# Nanobody mutations against a GerMN domain-containing protein from Spirochaetota

Target: MKIYLSKFDENSGLSLISTYRVLNLGDAPLTSTISALLKGPTSEEQNNDIITNVPGNTFLRSIYVKEGVAYIDLSENFENNPYGRESTVLQLKQIVYTATEFSSVKAVQFLINGKIKAYIGGDGVIISKPLKRNDFS

Starting nanobody, numbered sequentially along the chain: EVQLVESGGGVVQPGGSLRLSCVASRITSIIGYIAWYRQTPGNQRDWLATIRFDDYTSYADSVKGRFTVSRDNAKNTVYLQMNSLRPEDTALYYCRDALYGYWGQGTLVTVSS

A model of the two together, with the target as the first chain:
Amino acid sequence: MKIYLSKFDENSGLSLISTYRVLNLGDAPLTSTISALLKGPTSEEQNNDIITNVPGNTFLRSIYVKEGVAYIDLSENFENNPYGRESTVLQLKQIVYTATEFSSVKAVQFLINGKIKAYIGGDGVIISKPLKRNDFS
Amino acid sequence: EVQLVESGGGVVQPGGSLRLSCVASRITSIIGYIAWYRQTPGNQRDWLATIRFDDYTSYADSVKGRFTVSRDNAKNTVYLQMNSLRPEDTALYYCRDALYGYWGQGTLVTVSS
């Protein structure tokens, strides 16, 4: 399964990067894939400057898909990113790009502890509506 | 301008312990995403441990159970507690701010019998 993390490059800074996981997907492949993303980079990935902008104590509460939107409910620690807009945008992009690798998913609606929030991060990145890949350009 | 300064390296016998420190100087911002690496001559740096801005920790298999990373936000300091040290742990140890790519200058650890 393809997941998305972040990579630091000395010349260009942080950007989104795709990477690969071998997963036992079972009956819930989207759940399994998002859970693998939340575990963060492997040792080999960290040796290649791959990191995550998703806080590490974030756990997945639930996922359901309705009318092409994945409703992804995350623990409150998902808001615990004290860095600026670039990091917060990558935090969101990692999940949206990973979820939208599934053909049944066109957008992600974030929930935190079961609630839709207006914003995330100190710079107020809007998460009140479903986010698509094109919303990050 | 963030500077990372490692300290606490030295010479220790096998089975001993050391605590390394990584201090961010010249800035009061949170040390949020710090990783420890080590390097032996002629080899690439190897990742050892990471502490993220939410205190989530992760470890390489080679050090899991022997090394512990922790943070004191009041001091802008990240620690690497190294226990049960072995001769193969002899290396130059670096901390890195993984979000912004800054490296410390390193502190030498020598484990010799």

Every structure and effect described here comes from a computed prediction of the interface, not from measurement.

## Step 1: Alanine in place of Gly32

Q: The binder's Gly32, in CDR1, hydrogen-bonds through its backbone to target Tyr83. What does adding a methyl group do?

A: The modelled interaction gets much weaker, and the nanobody has no reliable placement. The loop may need glycine's small size or backbone freedom. The starting design remains the template, the best design so far.

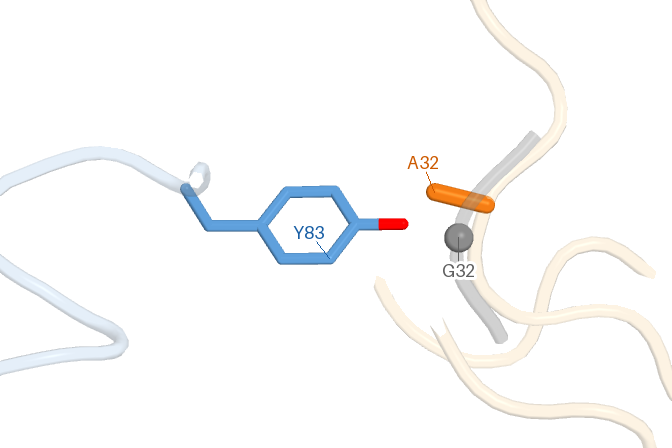
Alanine in place of Gly32 near target Tyr83, with the old residue gray, the new one orange and the target blue. The close-ups each come from a single predicted structure, whose polar contacts are dashed; the text counts only contacts that most of the models share.

## Step 2: Histidine in place of Tyr56

Q: In CDR2, the binder's Tyr56 rests against target Gly56 and Asn57. How does a smaller, more polar ring fare?

A: It brings a large predicted loss and is dropped. No dependable pose emerges, but histidine may cover this stretch less well than tyrosine.

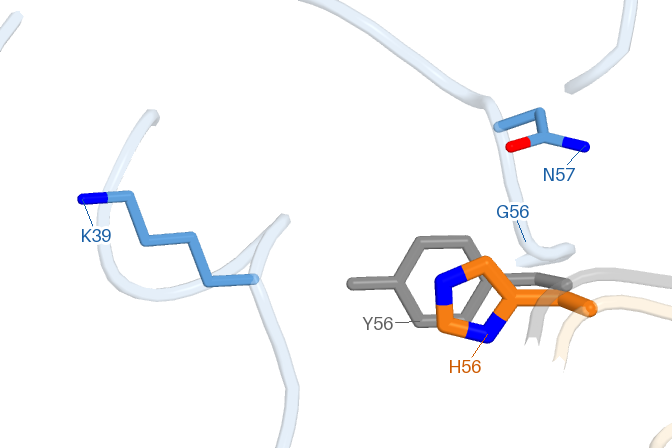
Histidine in place of Tyr56, with target Lys39, Gly56 and Asn57.

## Step 3: Histidine in place of Tyr33, serine in place of Phe53

Q: The binder's Tyr33 touches target Ile51 and hydrogen-bonds to the Thr52 backbone. Its Phe53 covers target Pro55 and Asn80 through Tyr83. What happens when both shrink?

A: Predicted binding is far weaker, so the template stands. The complex is too uncertain to show new contacts. Lost aromatic packing is a plausible cause, though either mutation could be responsible.

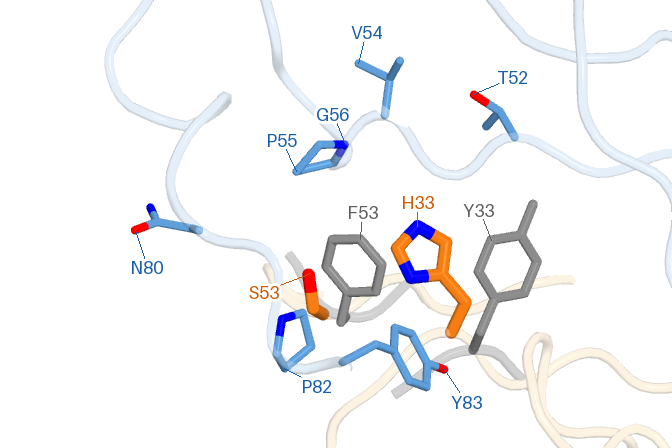
Histidine in place of Tyr33 and serine in place of Phe53, with target residues including Thr52, Pro55 and Tyr83.

## Step 4: Leucine in place of Thr50, phenylalanine in place of Tyr100

Q: The binder's Thr50 hydrogen-bonds to target Gln46, while its Tyr100, in CDR3, leans on target Tyr83. What if both lose their hydroxyls?

A: The pair is expected to hurt greatly and is discarded. No convincing pose forms. Leucine cannot make threonine's hydrogen bond, which may matter, but its effect is not isolated.

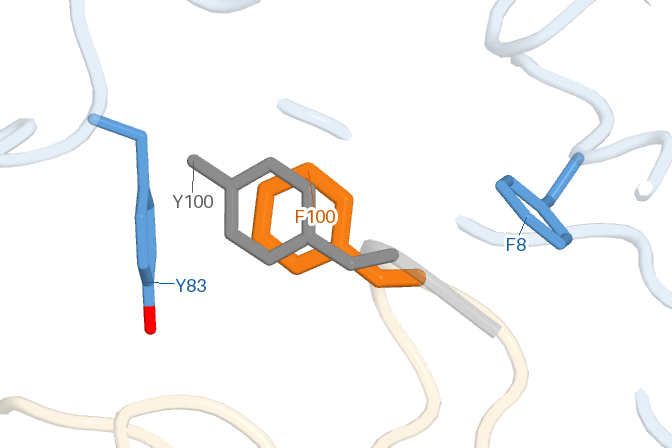
Phenylalanine in place of Tyr100, with target Phe8 and Tyr83.

## Step 5: Glutamine in place of Phe53

Q: The binder's Phe53 lies against target Pro55, Asn80, Asn81, Pro82 and Tyr83. How does a flexible amide compare?

A: The predicted loss is large, and phenylalanine stays. The nanobody's placement becomes uncertain, suggesting that this template depends on the ring's packing against the target's prolines and tyrosine.

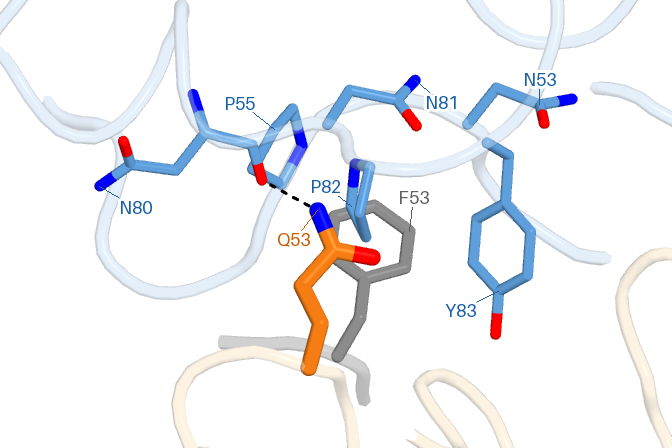
Glutamine in place of Phe53, with target residues including Pro55, Pro82 and Tyr83.

## Step 6: Aspartate in place of Ser58

Q: The binder's Ser58, in CDR2, only grazes target Gln46. What does a carboxylate do here?

A: The modelled interaction gets stronger, and Asp58 joins the template. It hydrogen-bonds to target Gln46, probably because it reaches farther than serine and readily accepts a bond from the amide.

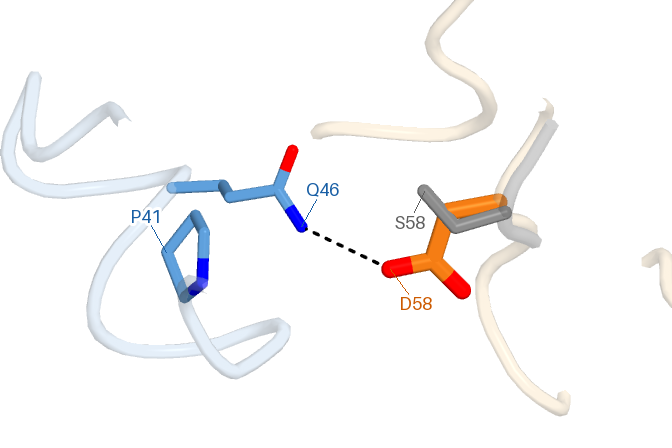
Aspartate in place of Ser58, with target Pro41 and Gln46.

## Step 7: Methionine in place of Ala98

Q: In CDR3, the binder's Ala98 brushes target Phe8 and Ile51. What comes of a longer hydrophobic side chain?

A: Predicted binding is about the same, so alanine stays. Methionine settles against target Ile51, but the binder's Tyr100 loses its packing with target Tyr83, and the two changes may cancel.

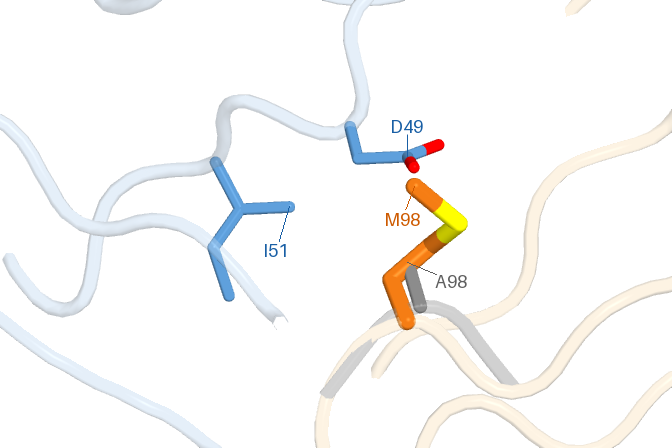
Methionine in place of Ala98, with target Asp49 and Ile51.

## Step 8: Phenylalanine in place of Gly32

Q: The binder's Gly32 holds target Tyr83 by a backbone hydrogen bond. What does an aromatic ring change?

A: A large predicted loss follows, and glycine is retained. The ring meets target Pro82 and Tyr83, while binder Tyr33 gains a backbone bond to that tyrosine and binder Leu99 reaches target Leu14. These contacts do not explain the loss. Since alanine also fares badly, a side chain here may strain the loop.

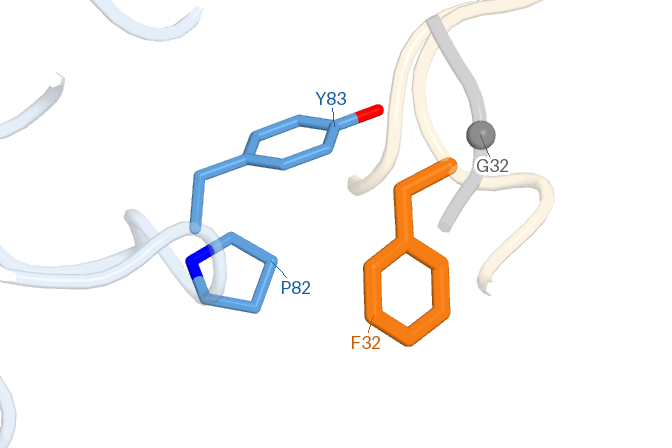
Phenylalanine in place of Gly32, with target Pro82 and Tyr83.

## Step 9: Serine in place of both Thr50 and Tyr56

Q: The binder's Thr50 bonds to target Gln46, and its Tyr56 covers target Gly56 and Asn57. How do two small hydroxyl side chains compare?

A: The modelled interaction gets far weaker, and neither is kept. Binder Ser50 preserves its bond, and Ser56 bonds to the target's Gly56 backbone. However, binder Tyr33 trades its bond to target Thr52 for one to Tyr83, and binder Asp54 loses a bond to target Asn57. The missing ring is a likely but unproven cause.

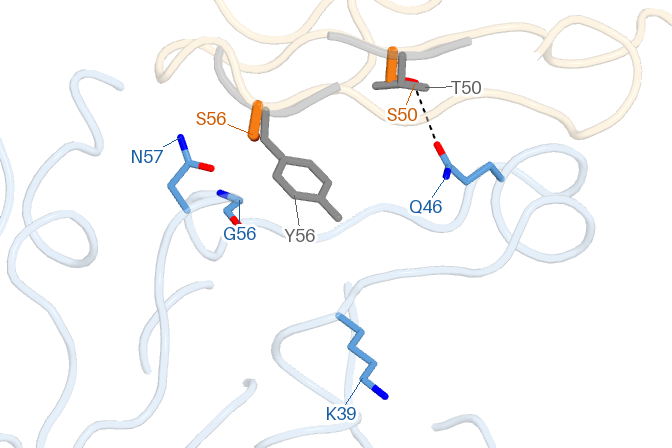
Serine in place of Thr50 and Tyr56, with target Lys39, Gln46, Gly56 and Asn57.

## Step 10: Phenylalanine in place of Tyr56, alanine in place of Gly101

Q: The binder's Tyr56 sits on target Gly56 and Asn57, and its Gly101 scarcely reaches target Phe8. What follows from removing a hydroxyl and adding a methyl?

A: Predicted binding is much weaker, leaving the template unchanged. Binder Phe56 keeps its packing, Ala101 meets target Phe8, and further contacts appear elsewhere, so the contacts offer no explanation. Either tyrosine's hydroxyl or glycine's flexibility may matter.

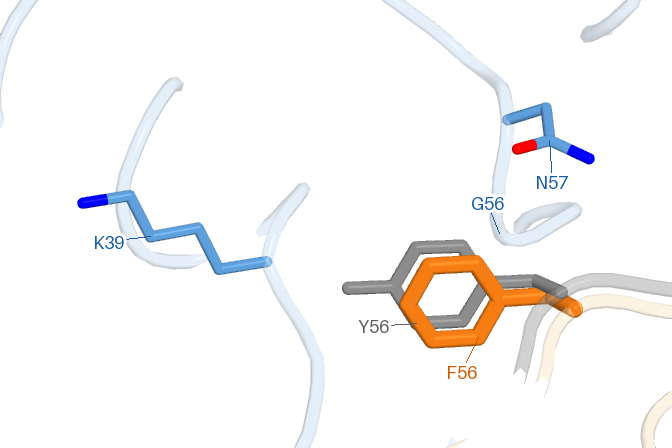
Phenylalanine in place of Tyr56, with target Lys39, Gly56 and Asn57.

## Step 11: Asparagine in place of Asp54, lysine in place of Tyr100

Q: The binder's Asp54 touches target Pro55 and hydrogen-bonds to Gly56, Asn57 and Asn77. Its Tyr100 rests on target Tyr83. What does this shift toward positive charge do?

A: It yields a predicted gain, and both mutations enter the template. Asn54 only skims target Asn77, and Lys100 target Phe8. Elsewhere, binder Tyr33 and Phe53 gain contacts with target Tyr83, and binder Arg52 bonds to the target's Val54 backbone, although Phe53 leaves target Pro55 and Asn81. The benefit may come from this resettling, with neither mutation separately creditable.

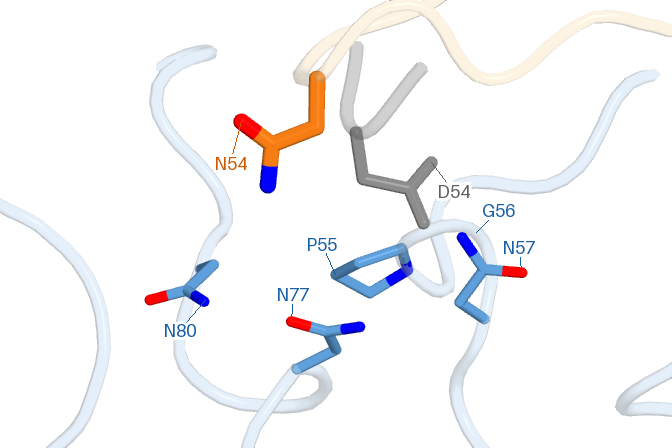
Asparagine in place of Asp54, with target residues including Gly56, Asn57 and Asn77.

## Step 12: Asparagine in place of Asp58, glutamine in place of Leu99

Q: The binder's Asp58 now only grazes target Pro41 and Gln46, while its Leu99 lies against target Tyr83. How do two amides fare?

A: They are expected to hurt and are set aside. Binder Asn58 remains marginal. Gln99 keeps touching target Tyr83 and bonds to target Asn53, but binder Tyr33 loses its bond to target Thr52. The new bond may not repay the cost of burying an amide, or the lost charge may matter.

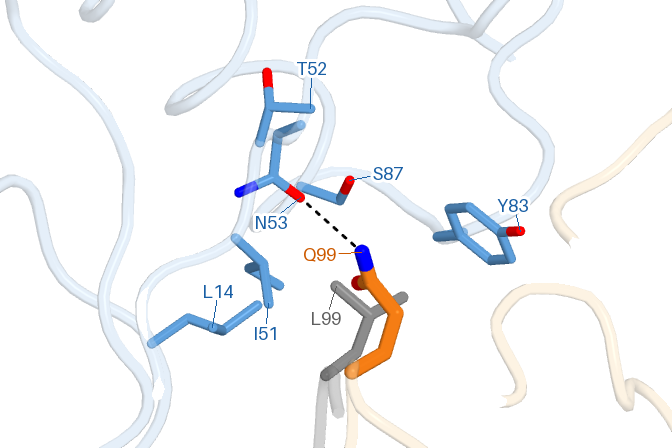
Glutamine in place of Leu99, with target residues including Thr52, Asn53 and Tyr83.

## Step 13: Methionine in place of Ala98

Q: The binder's Ala98 still makes only glancing contact with target Phe8 and Ile51. What does methionine do in the current template?

A: The modelled interaction is essentially unchanged, and alanine stays. Methionine again contacts target Ile51, suggesting that extra packing there adds little.

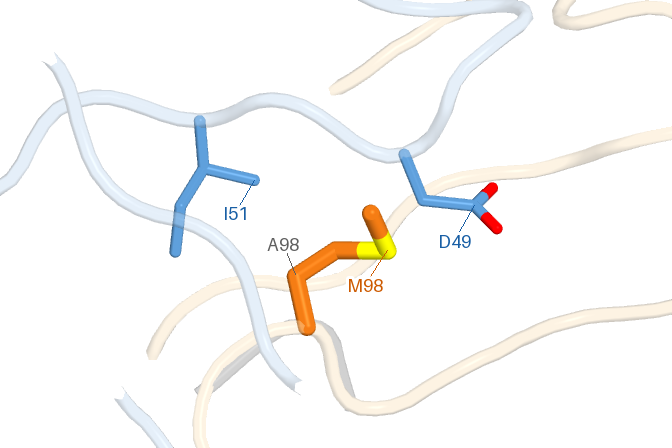
Methionine in place of Ala98, with target Asp49 and Ile51.

## Step 14: Glutamine in place of both Ile31 and Phe53

Q: The binder's Ile31 has no consistent target contact. Its Phe53 touches target Pro82 and Tyr83 and bonds to the latter through its backbone. What happens when both turn polar?

A: Predicted binding is stronger, and the template takes both. Gln31 makes a backbone bond to target Tyr83. Gln53 keeps its own, lies against target Pro55 and Tyr83, and bonds to Asn81. Binder Asn54 also engages target Gly56 and Asn77. Given the loss in step 5, glutamine at 53 probably depends on its surroundings, perhaps on Gln31 or Asn54.

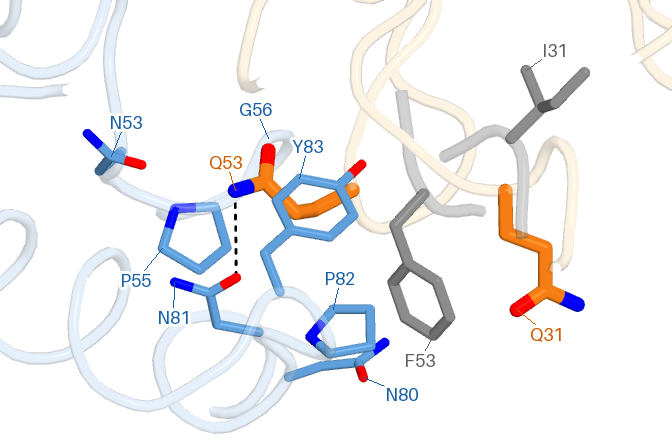
Glutamine in place of Ile31 and Phe53, with target residues including Pro55, Asn81 and Tyr83.

## Step 15: Histidine in place of Leu99

Q: The binder's Leu99 now touches target Leu14 and Tyr83. How does a polar ring compare?

A: The modelled interaction gets weaker, so leucine remains. Histidine keeps those contacts, adds target Ile51 and bonds to target Asn53. Despite other gains, binder Gln31 and Gly32 lose their bonds to target Tyr83, as does binder Arg52 to target Val54. As in step 12, a polar residue here may disturb more valuable bonds.

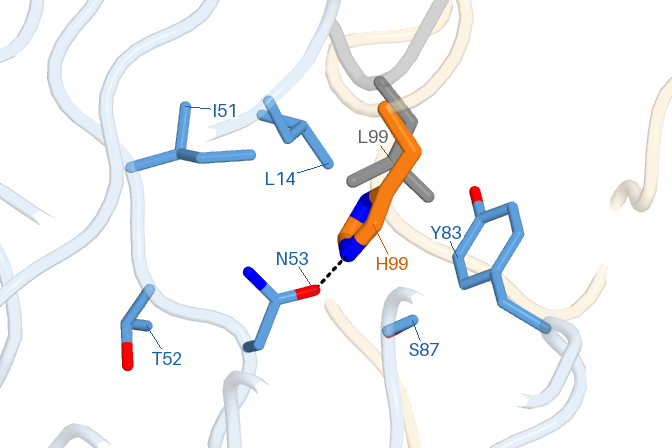
Histidine in place of Leu99, with target residues including Leu14, Asn53 and Tyr83.

## Step 16: Tyrosine in place of Arg52, glutamate in place of Arg96

Q: The binder's Arg52 bonds to the target's Val54 backbone, and its Arg96 forms a salt bridge with target Asp49. What does replacing both arginines do?

A: The result is a large predicted loss, and the template is kept. No trustworthy pose remains. Glutamate would probably repel target Asp49, though the tyrosine could also contribute.

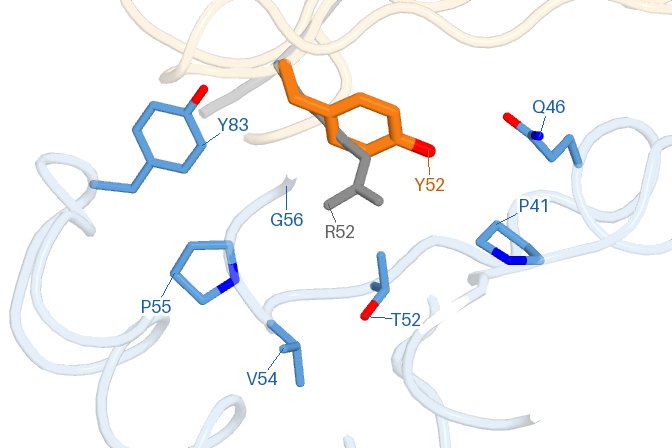
Tyrosine in place of Arg52, laid onto the earlier design's pose, with target residues including Thr52, Val54 and Gly56.

## The final design

The best design comes from step 14, and its predicted binding is far stronger than the starting nanobody's. It carries Gln31, Gln53, Asn54, Asp58 and Lys100.

Final sequence: EVQLVESGGGVVQPGGSLRLSCVASRITSIQGYIAWYRQTPGNQRDWLATIRQNDYTDYADSVKGRFTVSRDNAKNTVYLQMNSLRPEDTALYYCRDALKGYWGQGTLVTVSS

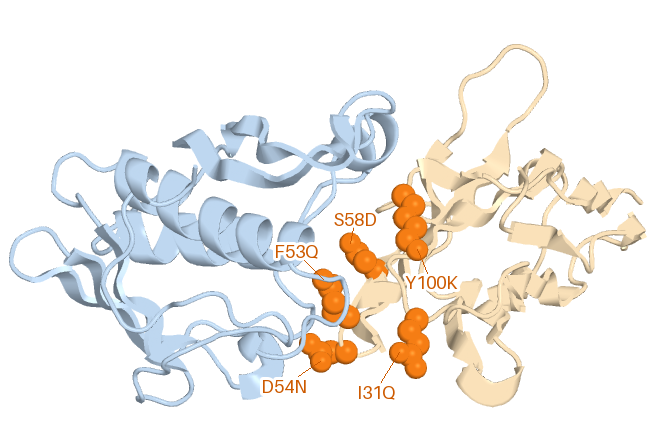
The final complex, with the target pale blue, the binder pale orange and side chains that differ from the start as orange spheres.

## What this target wants from a binder

The predictions favor a binder that surrounds target Tyr83, with backbone hydrogen bonds from binder positions 31, 32, 33 and 53 and packing from Tyr33, Gln53 and Leu99. They favor glycine at 32, hydrophobic leucine at 99 and tyrosine at 56, over target Gly56 and Asn57. Binder Gln31 with Gln53, and Asn54 with Lys100, are supported only as pairs.

Around target Gln46, the modelled interface uses hydrogen bonds from binder Tyr37, Trp47 and Thr50, and aspartate is preferred at 58. Binder arginines at 52 and 96 meet the target's Val54 backbone and Asp49, respectively.

The predictions argue against enlarging binder Gly32, trimming Tyr56, making position 99 polar or replacing both arginines, and they give no reward for methionine at 98. A new contact is not expected to help automatically, especially when existing hydrogen bonds are lost along with it.